# A minibinder at the strand edge of a Bet v I family protein

A lysine projects from a helix beside an exposed strand of the target, a Bet v I/Major latex protein domain-containing protein from Pentapetalae. This lysine, the strand and a nearby acidic loop formed the site for a 91-residue minibinder. All structures and binding effects described here were computed, and only experiments could confirm them.

Target sequence: MAKIEKMEVKTQIKSSSDKFFEILRSKTYLLPKICPEIINDIQTIQGDWGTIGSVRQWTYVAGNCEKIKERIEAIDEKTRSITFNFLEGDVLNYYKSYKASLEVTTMDEVSLAKWTLEYEKKDDHIPPPHKYLELLANFNKAVDSYLLKTKA

Starting binder sequence: GKKKTKKQIKSIIKKVEKQLDKSDGDFSLLTLAYEDDDGIPVIDVIRVDAELLSKMAKKLKKKLKDGNVDSLDDIIDDLLELSDEYFKENQ

Backbone model:
């Protein structure tokens, strides 16, 4: 049986939950501008930017420059959630499977941007993907800051 | 279990108090790293200032003293609710 493990990062954000979700759901082409220290480039490989089944390639910094191809596996507009399934790239040198899901929920005064990483290690010596979780925490802060500055 | 939850609460209190000592009155980000009740590693990033940090430390110390340490998830949820209530009152 596959041993699927999980990690989460939850960031309180002040920007609109809808607008935060919209960036990840269909406007990832903005990310090199929003967080240039983390995201170098994103290109469509198949389909467009916000369709289930579409594929993008990301070039990003996680210690070293890395690449990943992901397919949007699921979108739920009502829960503001999206799941990316990783198809190829540096992450899959260590993990047999790797998914990243975002859910943005609203509280009374702040919102919560939650990333869940679901993965299966290739062997027991592989460490949990803490560096990617930390990268996502920094990513959440950068998107929130961008949205607050642009009043978008 | 209960022993692991108590250990993590003590660690969180230490982190909160250290950040409180460094606080200059401006808002900052508190980063908490822990394992939830299911053993899932979690990082929470919470907006705080000195007053909120103080309230968090007091709430955590009371839970520890009273033995209300059965669920780390419930304790973290209480902190997130405290944060939301704090920002509601302070607009």
């Amino acid at each position: 049986m596959a041993k699927i493990e999980k990690m989460e990062v939850k960031t309180q954000i002040k920007s609109s939950s809808d607008k935060f979700f919209e960036i990840l759901r269909s406007k990832t082409y903005l990310l090199p501008k929003i967080c240039p220290e983390i995201i170098n480039d994103i290109q469509t490989i198949q389909g467009d930017w916000g369709t289930i089944g579409s594929v993008r390639q990301w070039t990003y910094v996680a210690g070293n420059c890395e690449k990943i191809k992901e397919r949007i596996e699921a979108i739920d507009e009502k829960t503001r959630s999206i799941t990316f399934n990783f198809l190829e790239g540096d992450v899959l040198n260590y993990y047999k499977s790797y998914k990243a899901s975002l859910e943005v929920t609203t509280m009374d005064e702040v919102s919560l941007a939650k990333w869940t990483l679901e993965y299966e290690k290739k062997d027991d010596h592989i460490p949990p993907p803490h560096k990617y979780l930390e990268l996502l925490a920094n990513f959440n802060k950068a998107v929130d800051s961008y949205l607050l500055k642009t009043k978008a | 279990g209960k022993k692991k939850t108590k250990k993590q609460i003590k660690s969180i209190i230490k982190k909160v108090e250290k950040q409180l000592d460094k606080s200059d009155g401006d808002f900052s980000l508190l980063t908490l790293a822990y394992e939830d009740d299911d053993g899932i590693p979690v990082i929470d990033v919470i907006r705080v200032d000195a007053e909120l940090l103080s309230k968090m430390a007091k709430k955590l110390k009371k839970k520890l003293k009273d033995g209300n340490v059965d669920s780390l998830d419930d304790i973290i949820d209480d902190l997130l609710e405290l944060s939301d209530e704090y920002f509601k009152e302070n607009q």

In the starting model, the binder's second strand, from Ile40 to Arg47, ran alongside target residues Lys6 to Lys14, joined by backbone hydrogen bonds. Its third helix met the target loop from Met107 to Val110, and its Leu29 rested on the helical lysine, Lys141. Each variant was made from, and compared with, the best design so far, called the working design.

## 1. D84S

Binder Asp84, in the third helix, lay against target Met107 and Asp108 and hydrogen-bonded to the backbone of Asp108, Glu109 and Val110. With serine in its place, predicted binding was weaker, and the starting design was retained. Ser84 made no persistent contact with the target. A carboxylate at this loop was probably worth more than relief from the like charge of Asp108.

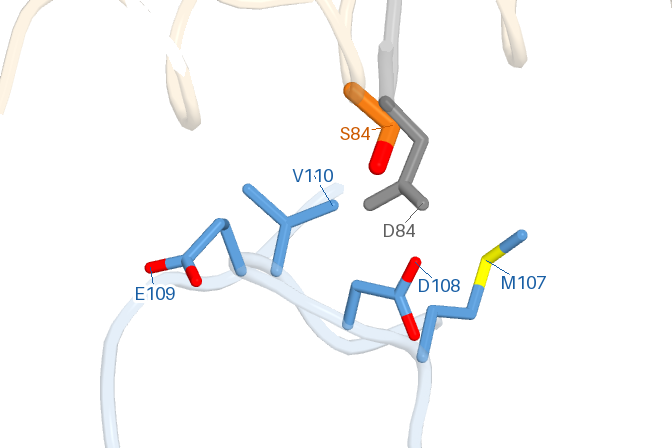
D84S beside target Met107, Asp108, Glu109 and Val110, with the old side chain gray, the new one orange and target residues blue. Each close-up shows one of several predicted models, with close polar atoms joined by dashes; the text counts only contacts that most of the models share.

## 2. V45E and E81K

Binder Val45, in the second strand, touched target Thr11 and formed backbone hydrogen bonds with Lys10 and Gln12, while Glu81 in the third helix only grazed target Met107. Together, the replacements were expected to enhance affinity, and both entered the working design.

Glu45 preserved the strand pairing and added a hydrogen bond to Thr11 and a salt bridge to Lys141. Lys81 had no lasting target contact, and binder Tyr34 lost its hydrogen bond to target Lys10. The new charge pair was the likelier source of the gain, although this variant alone could not separate the replacements.

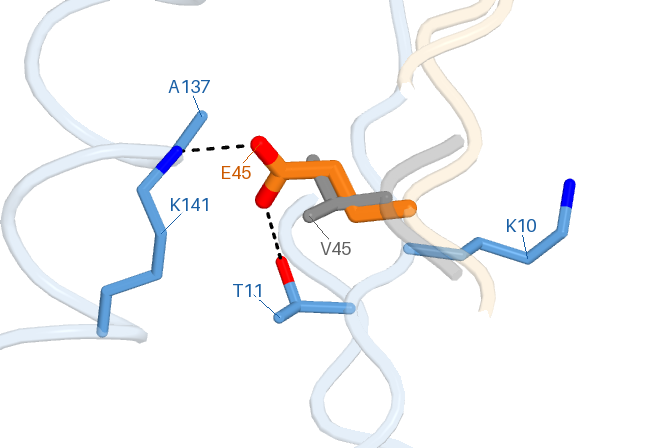
V45E among target Lys10, Thr11, Ala137 and Lys141.

## 3. K88E

Binder Lys88, in the third helix, formed a salt bridge with target Asp108 and leaned on Glu109. Reversing its charge was predicted to destabilize the complex severely, so lysine stayed. The variant could not be placed reliably on the target, plausibly because an attraction to the acidic loop had become a repulsion.

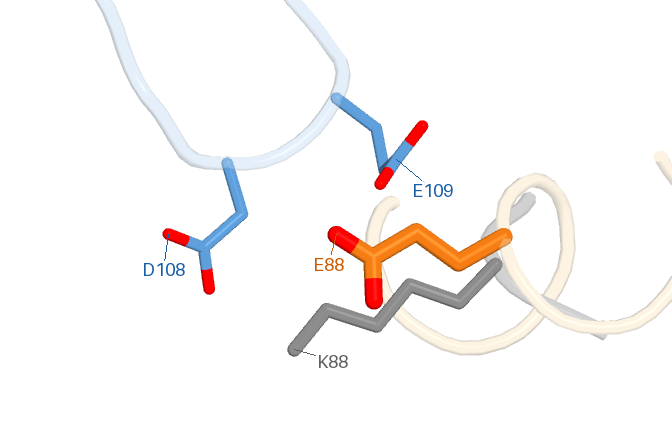
K88E, overlaid on the earlier design's pose, near target Asp108 and Glu109.

## 4. I43N

Binder Ile43 paired through its backbone with target Glu8 and Lys10, and its side chain touched Val9 on the strand and Leu133 and Glu134 on the helix. The asparagine variant was predicted to bind much more weakly and was set aside. Pairing and the Val9 contact survived, but the helix contacts disappeared, and binder Glu45 no longer lay against Lys141. A polar amide probably paid a price for shedding water in these largely nonpolar surroundings.

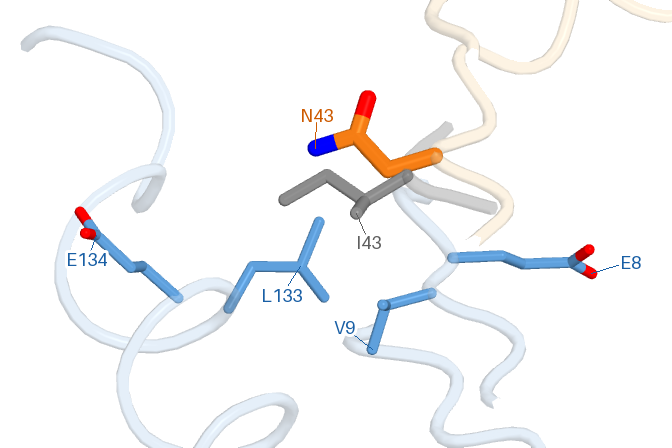
I43N with target Glu8, Val9, Leu133 and Glu134.

## 5. E45T

Binder Glu45 hydrogen-bonded to target Thr11 and formed a salt bridge with Lys141. Threonine made the design far less likely to bind, by the model, and glutamate was kept. Thr45 still paired with the target strand and touched both residues, but made neither polar interaction. Threonine generally suits strands, so its short reach and lack of charge were the likely shortcomings.

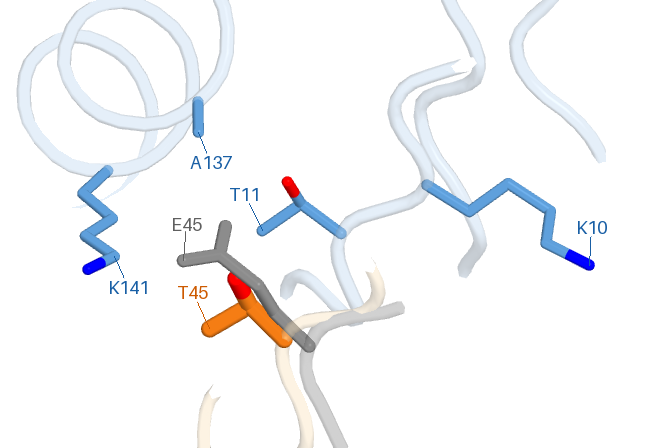
E45T near target Lys10, Thr11, Ala137 and Lys141.

## 6. L29S

Binder Leu29, in the first strand, rested against target Lys141. Serine was expected to reduce affinity sharply and was not adopted. No dependable arrangement of the complex emerged. Leucine can cover the hydrocarbon stem of a lysine, which a small polar residue does poorly, though it may also have supported the binder's own fold.

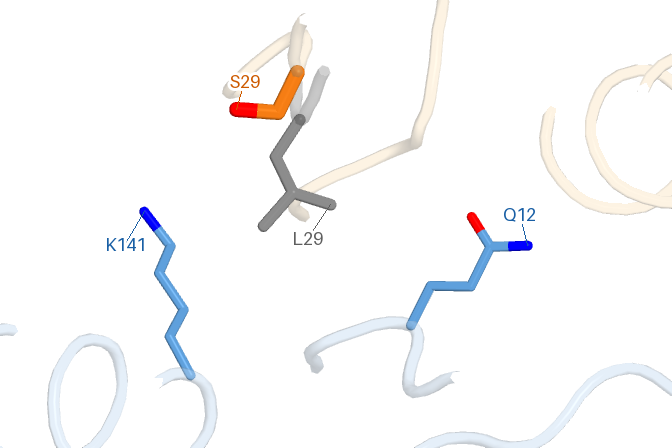
L29S with target Gln12 and Lys141.

## 7. I40R and I46A

In the binder's second strand, Ile40 touched target Lys6 and Met7, and Ile46 touched Gln12. With both replaced, predicted binding was far weaker, and the isoleucines were retained. The variant's position on the target was uncertain. Arginine could have been repelled by Lys6, and alanine offered less surface and less preference for a strand, but the loss could not be assigned to either.

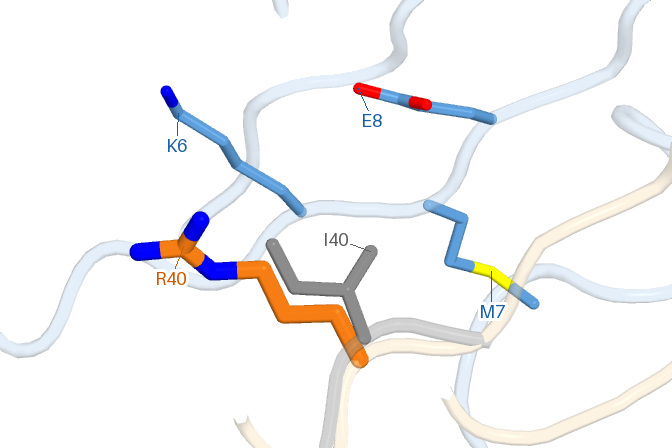
I40R, overlaid on the earlier design's pose, beside target Lys6, Met7 and Glu8.

## 8. I43L

Binder Ile43, which touched target Val9, Leu133 and Glu134, was exchanged for its isomer. The leucine variant was predicted to bind more tightly and became the working design.

Leu43 kept the backbone pairing and Val9 contact but lost the helix contacts, and Glu45 stopped resting on Lys141 while keeping its salt bridge. Binder Tyr34 regained its hydrogen bond to target Lys10, and Asp84 settled against target Val110. Asparagine had lost the same contacts with the opposite outcome, suggesting that nonpolar character mattered more than reaching the helix. Why leucine surpassed isoleucine was less clear.

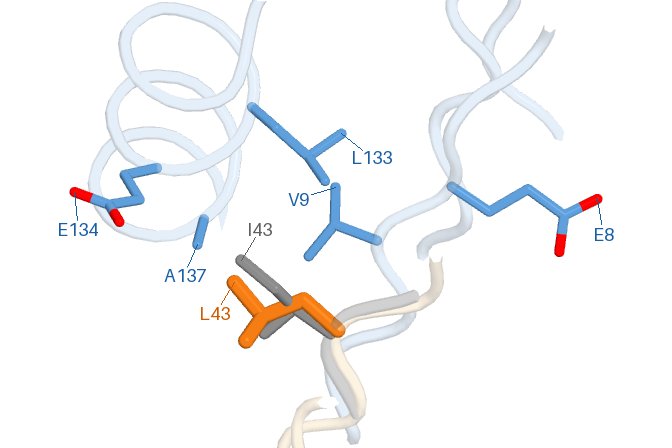
I43L among target Glu8, Val9, Leu133, Glu134 and Ala137.

## 9. E45V

Binder Glu45, the partner of target Thr11 and Lys141, was returned to the original valine. The reversion was predicted to destabilize the complex greatly, so Glu45 remained. Its side-chain hydrogen bond and salt bridge vanished, and new contacts of binder Leu43 with target Leu133 and Glu134, and of binder Leu80 with target Gln12, did not compensate. Because Lys81 was still present, this variant isolated the value of the glutamate.

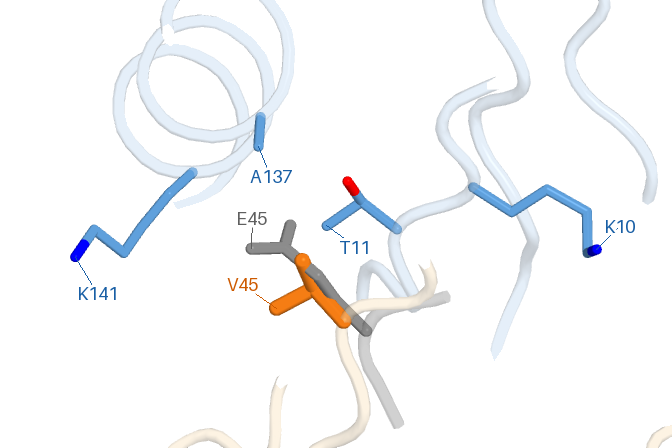
E45V with target Lys10, Thr11, Ala137 and Lys141.

## 10. D84E

Binder Asp84, which lay along target Met107 to Val110 and hydrogen-bonded to that loop's backbone, was lengthened to glutamate. Predicted binding was essentially unchanged, and aspartate stayed. Glu84 touched only Met107, and hydrogen bonds from binder Tyr34 and Ser83 to the target strand were also lost. The contacts did not explain this tolerance, but it suggested that an acidic group mattered more than any exact set of loop hydrogen bonds.

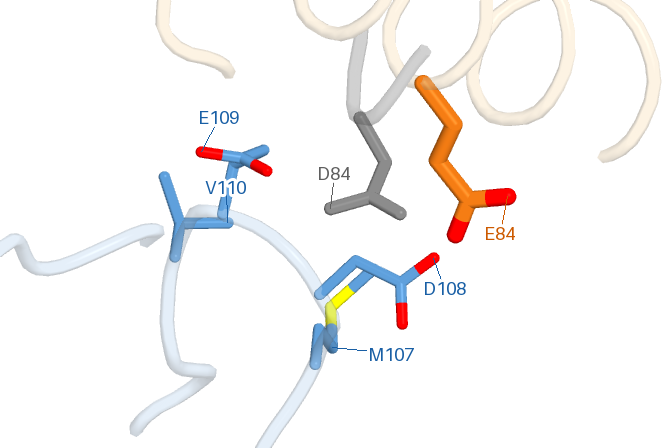
D84E beside target Met107, Asp108, Glu109 and Val110.

## 11. D84F

Phenylalanine was next substituted for binder Asp84 and its hydrogen bonds to the target loop. The variant was much less likely to bind, by the model, and was discarded. It yielded no trustworthy placement. A bulky ring without a carboxylate was probably a poor match for closely approaching backbone groups.

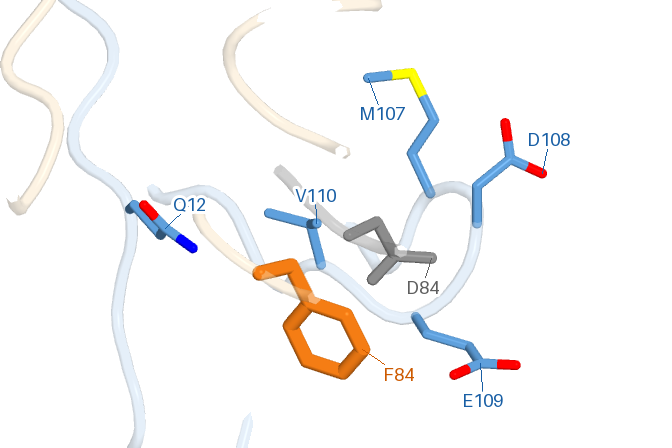
D84F near target Gln12, Met107, Asp108, Glu109 and Val110.

## 12. G1S

Gly1, at the binder's amino terminus, had no regular contact with the target. Serine left expected affinity about the same and was not carried forward. It likewise made no contact, as suited a position away from the interface.

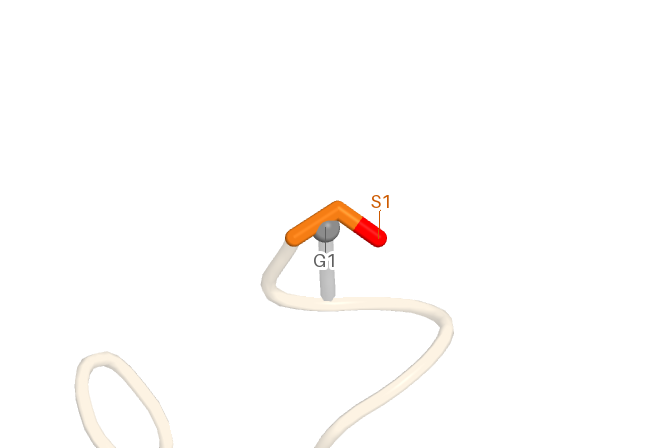
G1S, with no target residue close enough to be drawn.

## 13. E45Y

Binder Glu45, linking target Thr11 and Lys141, was replaced with tyrosine. This was expected to reduce affinity substantially, and the working design stood. The model could not settle on a bound arrangement. Tyrosine offered length and a hydroxyl but, like threonine and valine, no negative charge for Lys141, and its ring may have crowded the site.

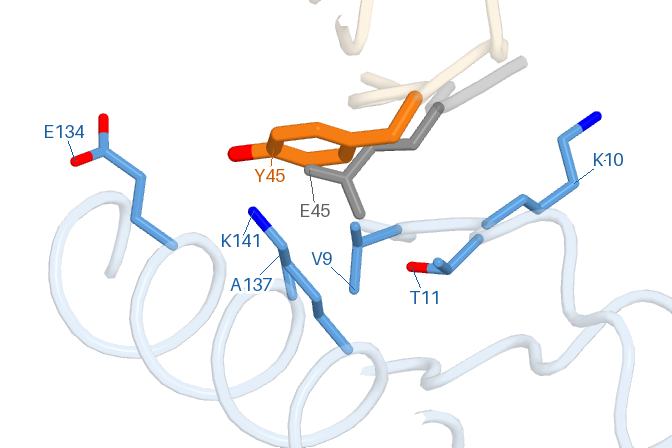
E45Y among target Val9, Lys10, Thr11, Glu134, Ala137 and Lys141.

## 14. D84T

Binder Asp84, hydrogen-bonded to the backbone of target Asp108 to Val110, was changed to threonine. The variant was predicted to bind far more weakly, and aspartate was again retained. Thr84 touched only Val110, and binder Tyr34, Val42 and Ile46 lost contacts with the target strand. As with serine, a hydroxyl apparently could not stand in for a carboxylate, and threonine's branching may also have strained the helix.

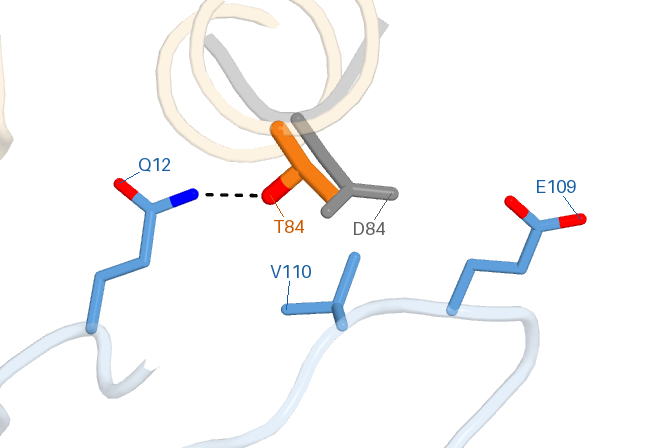
D84T, with the old binder overlaid on the new pose, near target Gln12, Glu109 and Val110.

## 15. D44L

Binder Asp44, in the second strand, lay against target Lys10 and formed a salt bridge with it. Leucine was predicted to stabilize the complex and joined the working design.

Leu44 still touched Lys10, as binder Val42 now did too, although Tyr34 lost its hydrogen bond to that lysine and Ile46 its contact with target Gln12. Covering the lysine's hydrocarbon stem may have been worth more than pairing with its charge, since exposed salt bridges compete with water. Leucine also tends to suit strands better than aspartate.

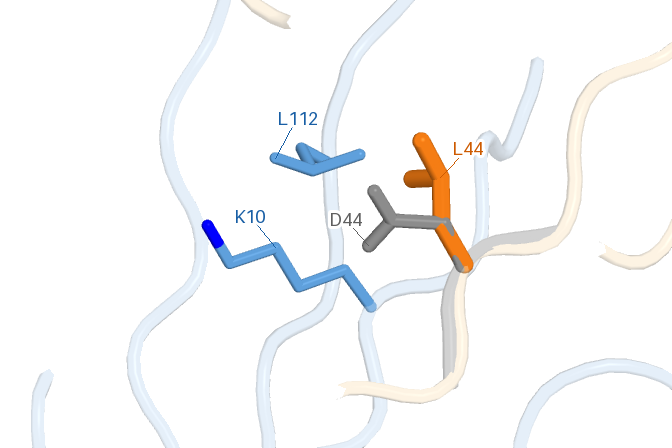
D44L with target Lys10 and Leu112.

## 16. R47Q

Binder Arg47, at the end of the second strand, made a backbone hydrogen bond to target Gln12, touched Lys14 and formed a salt bridge with Asp144. Glutamine produced no appreciable change in predicted binding, so arginine remained. Only the backbone bond survived, while binder Phe87 gained a contact with Lys14. The peripheral salt bridge evidently contributed little, or its loss was offset.

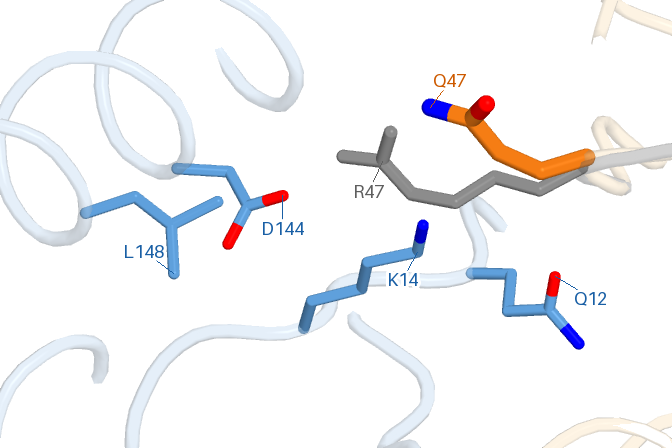
R47Q near target Gln12, Lys14, Asp144 and Leu148.

## 17. Y34D and P41A

Binder Tyr34, in the first strand, now only brushed target Lys10, while Pro41 in the second touched Met7 and paired with the backbone of Glu8. With both replacements, predicted binding was much weaker, and neither was kept. Ala41 reproduced the proline's contacts, Asp34 made no stable contact, and binder Val42 lost touch with Lys10. These modest changes hardly explained the loss; either replacement might have disturbed the binder's own sheet.

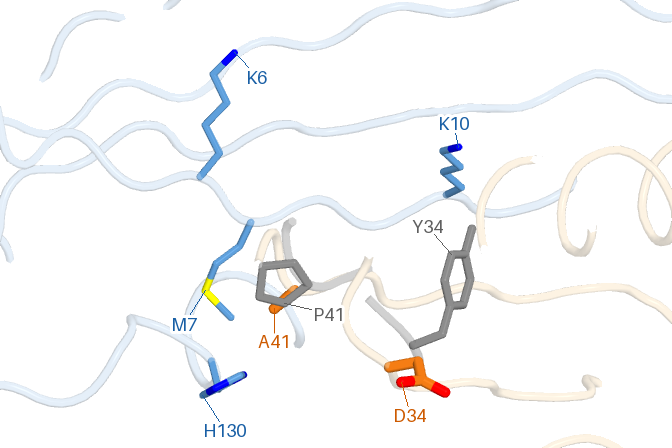
P41A and Y34D with target Lys6, Met7, Lys10 and His130.

## The final design and its site

The best design was variant 15, carrying I43L, D44L, V45E and E81K. It was predicted to bind far more tightly than the starting design, with a confidently modelled interface.

Final binder sequence: GKKKTKKQIKSIIKKVEKQLDKSDGDFSLLTLAYEDDDGIPVLLEIRVDAELLSKMAKKLKKKLKDGNVDSLDDIIDDLLKLSDEYFKENQ

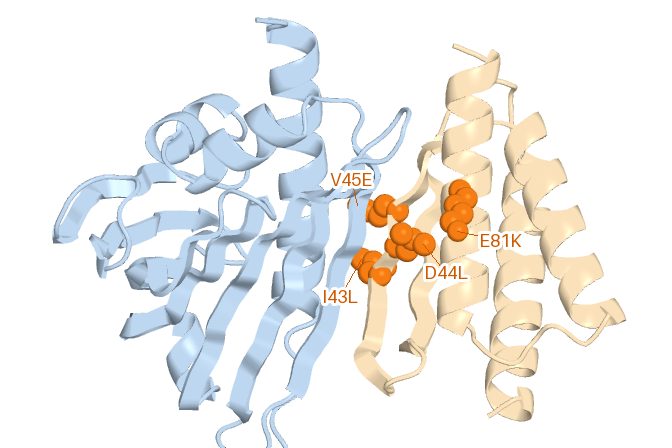
The final complex, with the target pale blue, the binder pale orange and side chains that differ from the start as orange spheres.

The predictions favored a binder strand paired with the backbone of target Glu8, Lys10 and Gln12. Along it, they favored leucine at position 43 against target Val9, leucine at 44 against Lys10, and glutamate at 45 reaching Thr11 and Lys141. Binder Leu29 was best kept beside Lys141. At the target's acidic loop, the preference was for aspartate or glutamate at binder position 84 and lysine at 88, opposite Asp108.

The predictions argued against small or polar substitutes for the nonpolar residues at 29 and 43, uncharged residues at 45 and 84, and an acid at 88. Binder Ile40 with Ile46, and Tyr34 with Pro41, were safest retained, although they were tested only in pairs. Salt bridges were best judged individually: those to target Lys141 and Asp108 appeared important, whereas those to Lys10 and Asp144 could be given up.